# A helical minibinder on an Rx N-terminal domain

The surface covered by the binder was a long, mostly helical face of an Rx N-terminal domain-containing protein from Brassica cretica. Leucines, methionines and aromatic residues ran along it, with charged side chains at the margins. The binder, an 87-residue miniprotein, lay against this face with its second, third and fourth helices.

The target sequence, possibly one domain of the full protein: MKSQPEFHTREEVDQLVEGIYRALETTEQRFDGRYDDIYFRMDLTISALTSKKFNLESLGDKLQRIENTTASMKDKWRIGDEAMRDFTVTWFN

The starting binder: SSEEAEEGIRRVEREARTPEGAIRVIEEIADALEEAARRRPSPTAEDIIRLLRLAADLIRESPELQELLVELAINILELIILPAAHQ

The predicted pose of the binder on its target:
Amino acid sequence: MKSQPEFHTREEVDQLVEGIYRALETTEQRFDGRYDDIYFRMDLTISALTSKKFNLESLGDKLQRIENTTASMKDKWRIGDEAMRDFTVTWFN
Amino acid sequence: SSEEAEEGIRRVEREARTPEGAIRVIEEIADALEEAARRRPSPTAEDIIRLLRLAADLIRESPELQELLVELAINILELIILPAAHQ
């Protein structure tokens, strides 16, 4: 008689997979509202800066770069970025 | 932790009350993120570093924008630390 490798029933695997999906769903729900609030405040701030550009015409290029780079950042953003985690550890230590 | 994240933001707010302090803290954030991104490449980190450098340059050129540009930098910092603030 030979020992069996570690065994998982179909039900045990299904329950593990279901738990993983629920954890992923919960994480997204917790962060989505917070991200939306932060991005909304960023949009207001950029709008305020842009409204001043007629009085600060020499700054128009940099303000356009901020607007474009912010859009690029939003498009590329993902939770769990390793550089962001490393920064957070370094910044608070 | 959420407590450490909030204190970190308050520290930035305190230091950034003058244009000179704002430039210094914004560039310190960019420097720290650049060091982290050197070890773990991240296109998002590159955009953030670019944003922070632009913000500091704008404060240098037009100190009257200091409050708005600090607000932008704080919003960016909040995005970065949001996952850690929930742990």
């Amino acid at each position: 008689m030979k020992s069996q490798p570690e065994f998982h029933t179909r039900e045990e695997v299904d329950q593990l997979v279901e738990g993983i999906y629920r954890a992923l769903e919960t994480t997204e729900q917790r962060f989505d509202g917070r991200y939306d609030d932060i991005y909304f405040r960023m949009d207001l701030t950029i709008s305020a800066l842009t409204s001043k550009k007629f009085n600060l015409e020499s700054l128009g290029d940099k303000l356009q770069r901020i607007e474009n780079t912010t859009a690029s950042m939003k498009d590329k953003w993902r939770i769990g970025d390793e550089a962001m985690r490393d920064f957070t550890v370094t910044w608070f230590n | 932790s959420s407590e450490e994240a909030e204190e970190g933001i308050r520290r930035v707010e305190r230091e950034a009350r003058t244009p000179e302090g704002a430039i210094r803290v914004i560039e310190e954030i960019a420097d720290a993120l650049e060091e982290a991104a050197r070890r773990r490449p991240s296109p998002t980190a590159e955009d953030i570093i670019r944003l922070l450098r632009l913000a500091a340059d704008l404060i240098r050129e037009s100190p009257e924008l200091q409050e708005l540009l600090v607000e932008l930098a704080i919003n960016i910092l909040e995005l970065i630390i949001l996952p850690a603030a929930h742990q």

All structures and effects described here were computed, by comparing predicted interfaces, and none was measured. Each variant was built on, and judged against, the best design up to that point, called the template.

## The helical core and its flanks

The L51K mutant had diminished predicted binding. In the template, L51 of the binder's third helix rested against I66, T69 and T70 of the target. The lysine variant could not be placed reliably, so its contacts were unknown. A reasonable inference was that this uncharged patch suited leucine, whereas a lysine would have had to shed water with no acidic partner to compensate.

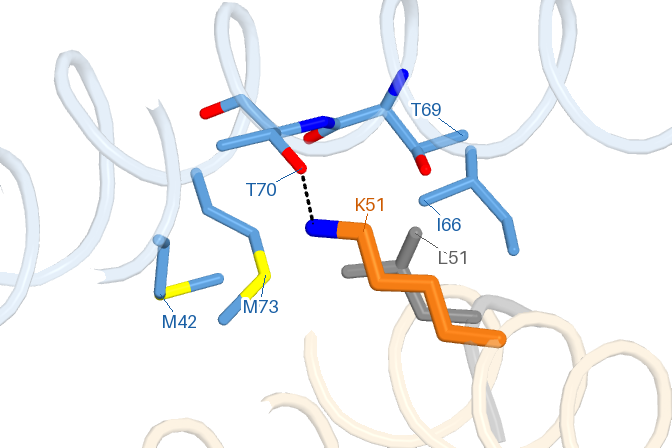
L51K near target residues M42, I66, T69, T70 and M73, with the old side chain gray, the new one orange and the target's residues blue. Dashes in these pictures mark polar contacts in a single prediction; the text counts only contacts that most of the models share.

It would seem that I29L and N75S together left predicted affinity about where it was. Leucine at binder position 29, in the second helix, met the target's F87 and W91 just as isoleucine had. In the fourth helix, serine at 75 kept the asparagine's contact with target M42. Both replacements were conservative and retained their partners, which fitted the outcome. The template stayed as it was.

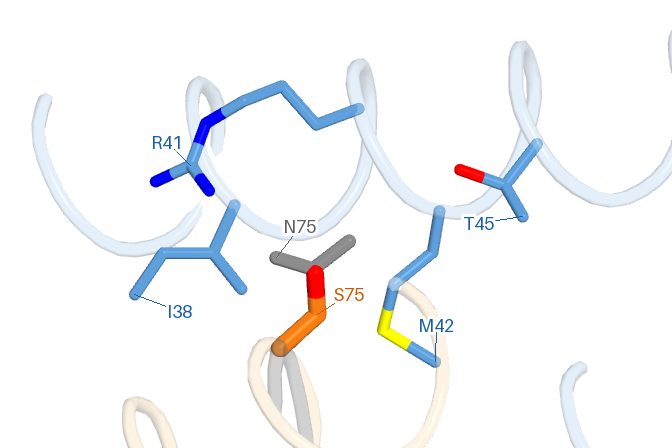
N75S alongside I38, R41, M42 and T45 of the target.

A84T probably left the binder holding the target just as tightly, according to the prediction. The alanine, near the end of the binder's fourth helix, had only grazed target T88, so there was little to lose. The threonine variant had no dependable pose to show whether the added hydroxyl found a partner, and it was not kept.

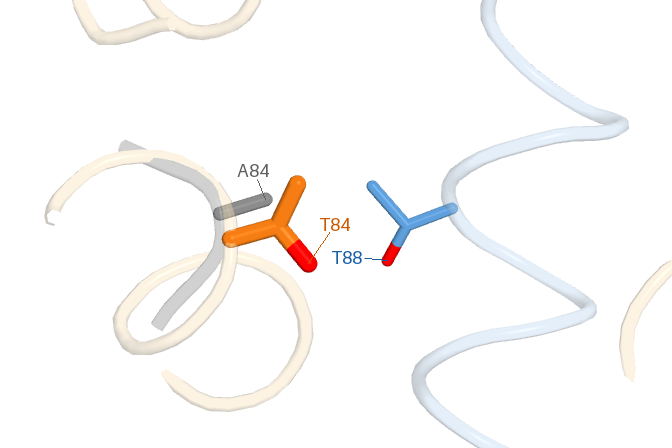
A84T beside the target's T88.

For the complex, R40K was computed to be a roughly affinity-neutral change. R40, in the loop after the binder's second helix, lay against target E82, A83 and D86 and formed salt bridges with the two acids. Lysine preserved the positive charge and might have served the same purpose, although its placement was too uncertain to confirm this. Arginine remained.

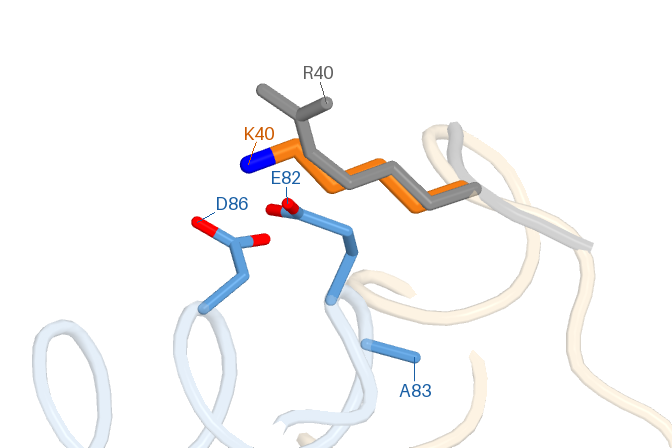
R40K with E82, A83 and D86 of the target.

Following A37F and D47L, the complex showed impaired predicted binding. A37, in the binder's second helix, had just brushed target A83. D47, in the third, had been much more involved: it touched target T69 and M73, hydrogen-bonded to S72 and the M73 backbone, and paired with the charge of K76. Leucine could supply none of those polar interactions, and phenylalanine may have been too large for the alanine's place. Without a trustworthy pose or separate variants, the loss could not be assigned to either.

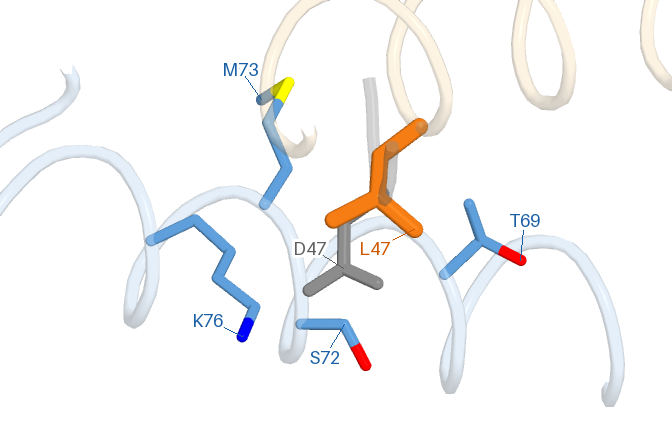
D47L among target residues T69, S72, M73 and K76.

## Around the target's L59, K62 and L49

Against the target, the E28Q and L58M form was predicted to perform far better than the template. Glutamine at binder position 28 lay on target W91 as glutamate had, but without the charge. In the third helix, methionine at 58 kept the leucine's contacts with target L59 and K62 and also reached L63. Elsewhere, the binder's L72 gained target I66 and its P83 gained G80, while its hydrogen bonds from T44 to the K76 backbone and from D47 to S72 disappeared, along with the contact of R50 with T69.

The longer, more flexible methionine may have filled its hydrophobic site better, and a neutral amide may have been easier to accommodate beside tryptophan. Neither replacement was tested alone, so the credit belonged to the pair. Both were carried forward as the new template.

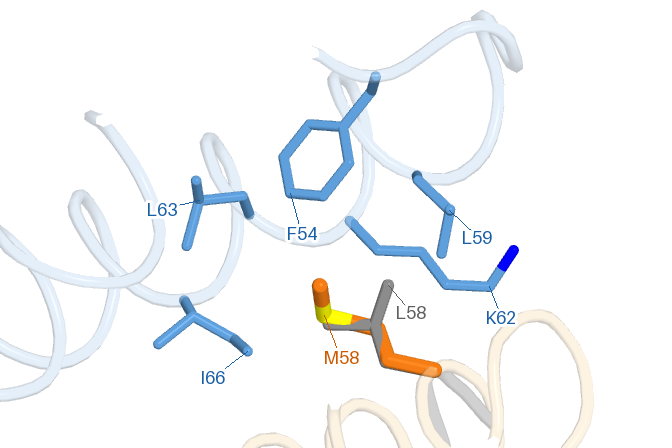
L58M with the target's F54, L59, K62, L63 and I66.

In the E61N mutant, predicted binding was greatly diminished. E61, at the end of the binder's third helix, had hydrogen-bonded to target S58, leaned on L59 and formed a salt bridge with K62. The variant's position on the target was unresolved. Asparagine is both shorter and neutral, however, so it presumably gave up the ion pair and perhaps the reach to S58 as well.

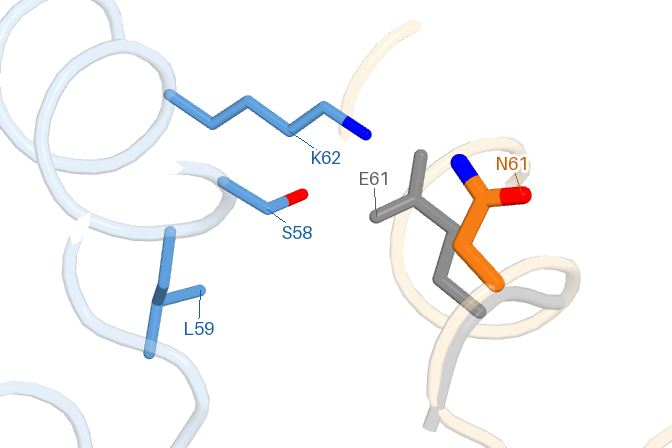
E61N near S58, L59 and K62 of the target.

It would seem that A37S with L68F left computed affinity far lower. Serine at binder position 37 skimmed target A83, much like the alanine. L68, in the fourth helix, had nestled against target T45, A48, L49 and K52, and phenylalanine kept all but T45. The binder's D57 also lost target K62, L65 lost K52 and P83 lost G80, although D47 recovered its hydrogen bond to S72. A rigid ring that fitted poorly and displaced its neighbors was a plausible explanation, but the serine could not be excluded.

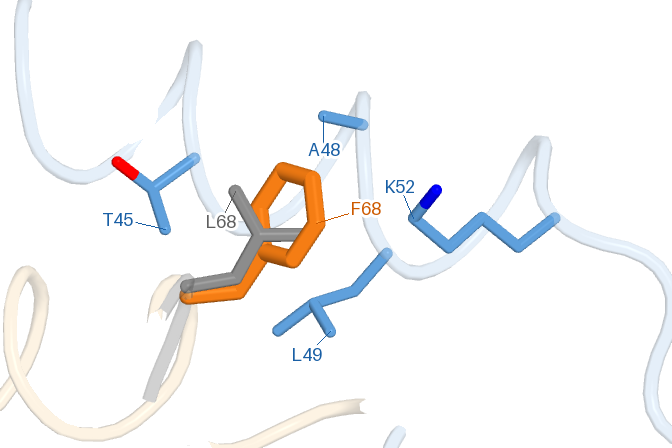
L68F against target residues T45, A48, L49 and K52.

E61K probably left the binder holding the target far less tightly in the model. Again the variant yielded no reliable arrangement. It put a positive charge where the binder's glutamate had engaged target K62 and S58, and repulsion from K62 would be expected. Since neutral asparagine had also fared very poorly, the simplest reading of both variants was that the carboxylate itself mattered.

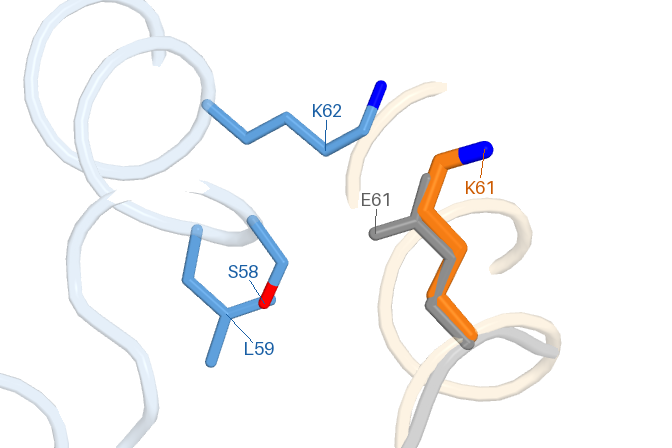
E61K with the target's S58, L59 and K62.

## The target's 77–81 loop and the ends of the binder's helices

For the binder in complex with the target, P83I was predicted to be a strongly affinity-enhancing change. The proline, late in the binder's fourth helix, had touched target Y35 and G80, and isoleucine extended that contact to D81 and M84. The binder's P43 now met target W77, D47 hydrogen-bonded to the same tryptophan, and L82 reached I38. In exchange, binder R40 lost its salt bridge to E82, I48 lost M73 and L65 lost L49.

Isoleucine offered more hydrophobic surface, but it also restored the backbone amide hydrogen that proline lacks, which could have let the helix end settle differently. This variant alone could not distinguish the two effects. It became the template.

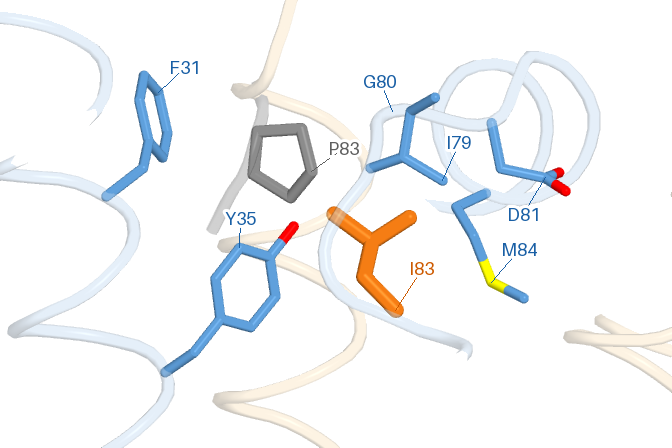
P83I amid target residues F31, Y35, I79, G80, D81 and M84.

Following R40K and S62I, the modelled complex showed impaired binding. The template's R40 had a salt bridge to target D86, whereas lysine bridged to both E82 and D86 but lost the contact with A83. In the loop after the binder's third helix, S62 had touched only target L59, and isoleucine added F54 and L56. Binder L65 and L68 also picked up target L49 and K52, respectively.

These largely richer contacts did not explain the decline. Because R40K had been neutral on an earlier template, suspicion fell on the isoleucine, whose branched side chain might have strained the loop, but this was not established.

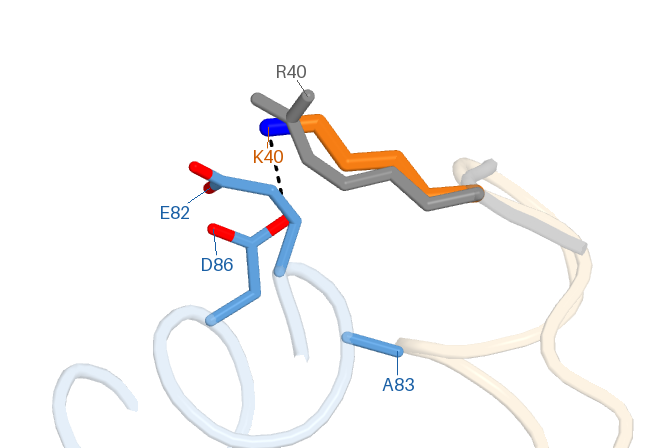
R40K beside the target's E82, A83 and D86.

Against the target, the I83G form was predicted to perform on a par with the template. Glycine made only glancing contact with the isoleucine's former partners, target Y35, G80, D81 and M84, and with R85. The binder's L33 and I48 lost target M84 and its R40 no longer lay against D86, while L79 gained I38. Since the whole side chain could go at little apparent cost, the earlier gain at this position probably owed more to removing proline than to the bulk of isoleucine. Isoleucine nevertheless stayed.

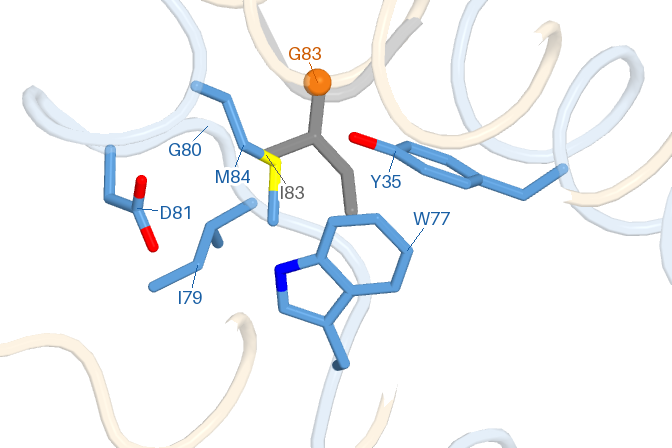
I83G with target residues Y35, W77, I79, G80, D81 and M84.

The mutant combining L68F and L82F had greatly diminished predicted binding. The binder's F68 again lost target T45, this time gaining K52. Further along the fourth helix, F82 kept the leucine's contacts with target F31, R34, Y35 and I38 and added W77. Meanwhile, binder P43 and T44 both lost W77 and L33 lost M84, although R40 regained its salt bridge to E82, I48 reached M73 and L79 reached I38. The new ring at 82 may have competed with other binder residues for the tryptophan. L68F was also common to both heavy losses in which it appeared, which made it suspect, though it was never isolated.

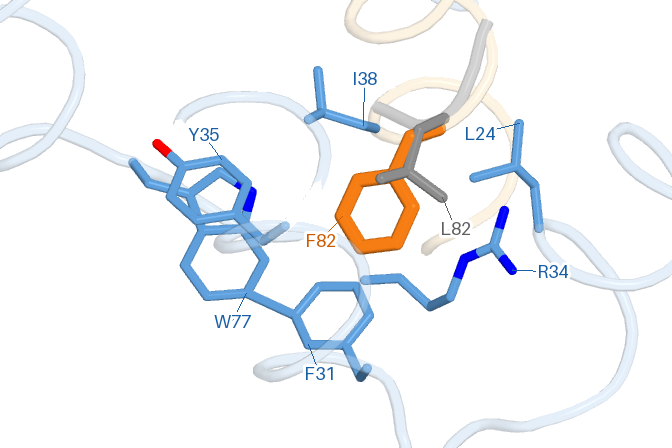
L82F near target L24, F31, R34, Y35, I38 and W77, with the old binder laid onto the new pose.

It would seem that S62A left expected affinity essentially unchanged. Alanine touched target L59 as the binder's serine had, and nearby L65 regained target L49. The hydroxyl therefore appeared dispensable, consistent with a loop position comfortable with a small residue. The replacement was not adopted.

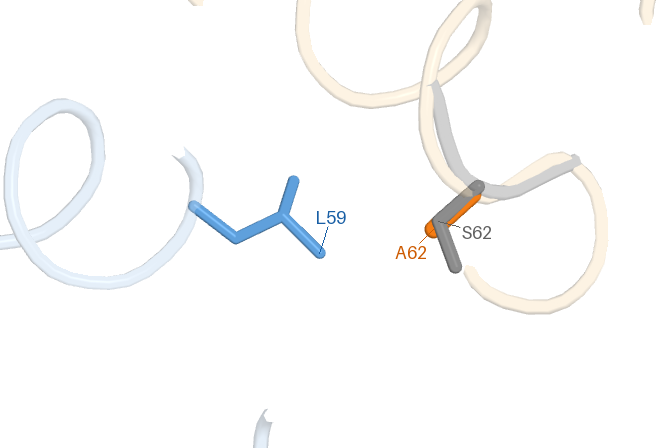
S62A next to L59 of the target.

## The aromatic patch at the target's C-terminus

By the prediction, I81F probably left the binder gripping the target about as tightly as before. I81, in the binder's fourth helix, had contacted target F92, and phenylalanine reached T88 as well. Binder E4 and E7 also came against F92, while A84 lost T88 and R40 lost its close contact with D86. The site seemed to have room for a ring, with gains and losses roughly cancelling, and the template was retained.

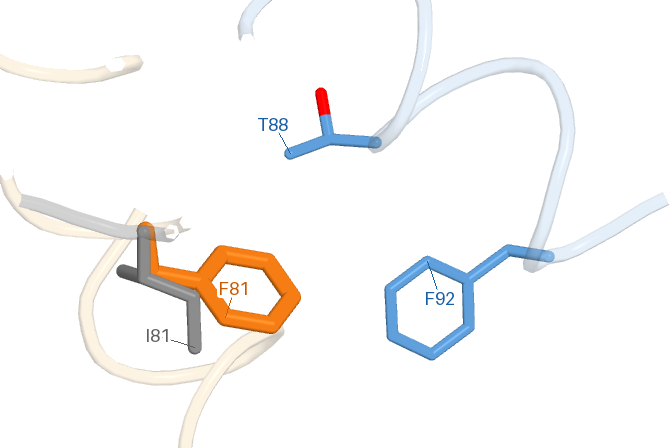
I81F with the target's T88 and F92.

In the complex, A32R was likewise a computed affinity-neutral change. The alanine, in the binder's second helix, had sat against target F87 and W91. Arginine kept F87, gave up W91 and hydrogen-bonded to the backbone of T90, while binder A36 lost F87. The long side chain apparently traded some nonpolar contact for a polar one, and it was not carried forward.

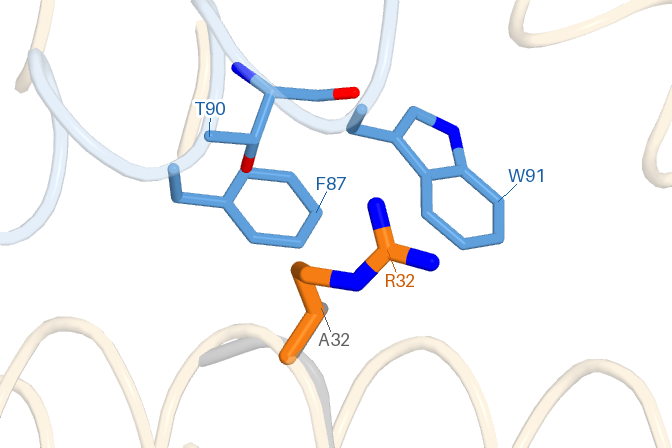
A32R near target residues F87, T90 and W91.

## The interface as a whole

The best design overall carried E28Q, L58M and P83I. Its interface was modelled with confidence, and its predicted binding was far better than that of the starting binder.

Its sequence: SSEEAEEGIRRVEREARTPEGAIRVIEQIADALEEAARRRPSPTAEDIIRLLRLAADMIRESPELQELLVELAINILELIILIAAHQ

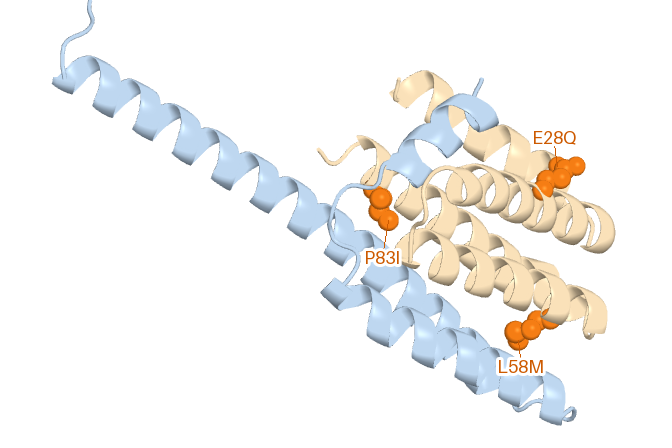
The whole final complex, with the target pale blue, the binder pale orange and the side chains that differ from the start as orange spheres.

The predictions favored a largely aliphatic binding face with well-placed polar residues at its edges. The clearest preferences were for glutamate at binder position 61, facing target S58 and K62, and for leucine over lysine at 51, against target I66, T69 and T70. Methionine at 58, reaching target L63, was favored together with glutamine at 28, on target W91. At 83, the main requirement seemed to be avoiding proline.

On less direct evidence, from paired replacements, the predictions favored keeping aspartate at binder position 47, leucine at 68 and 82, alanine at 37 and a small residue at 62, and they argued against aromatic rings at 37, 68 and 82. Binder position 40 accepted either arginine or lysine near the target's E82 and D86, while 29, 32, 75, 81 and 84 tolerated the alternatives tried. Additional contacts alone were a poor guide to predicted affinity, since larger side chains often made them while other parts of the binder lost theirs.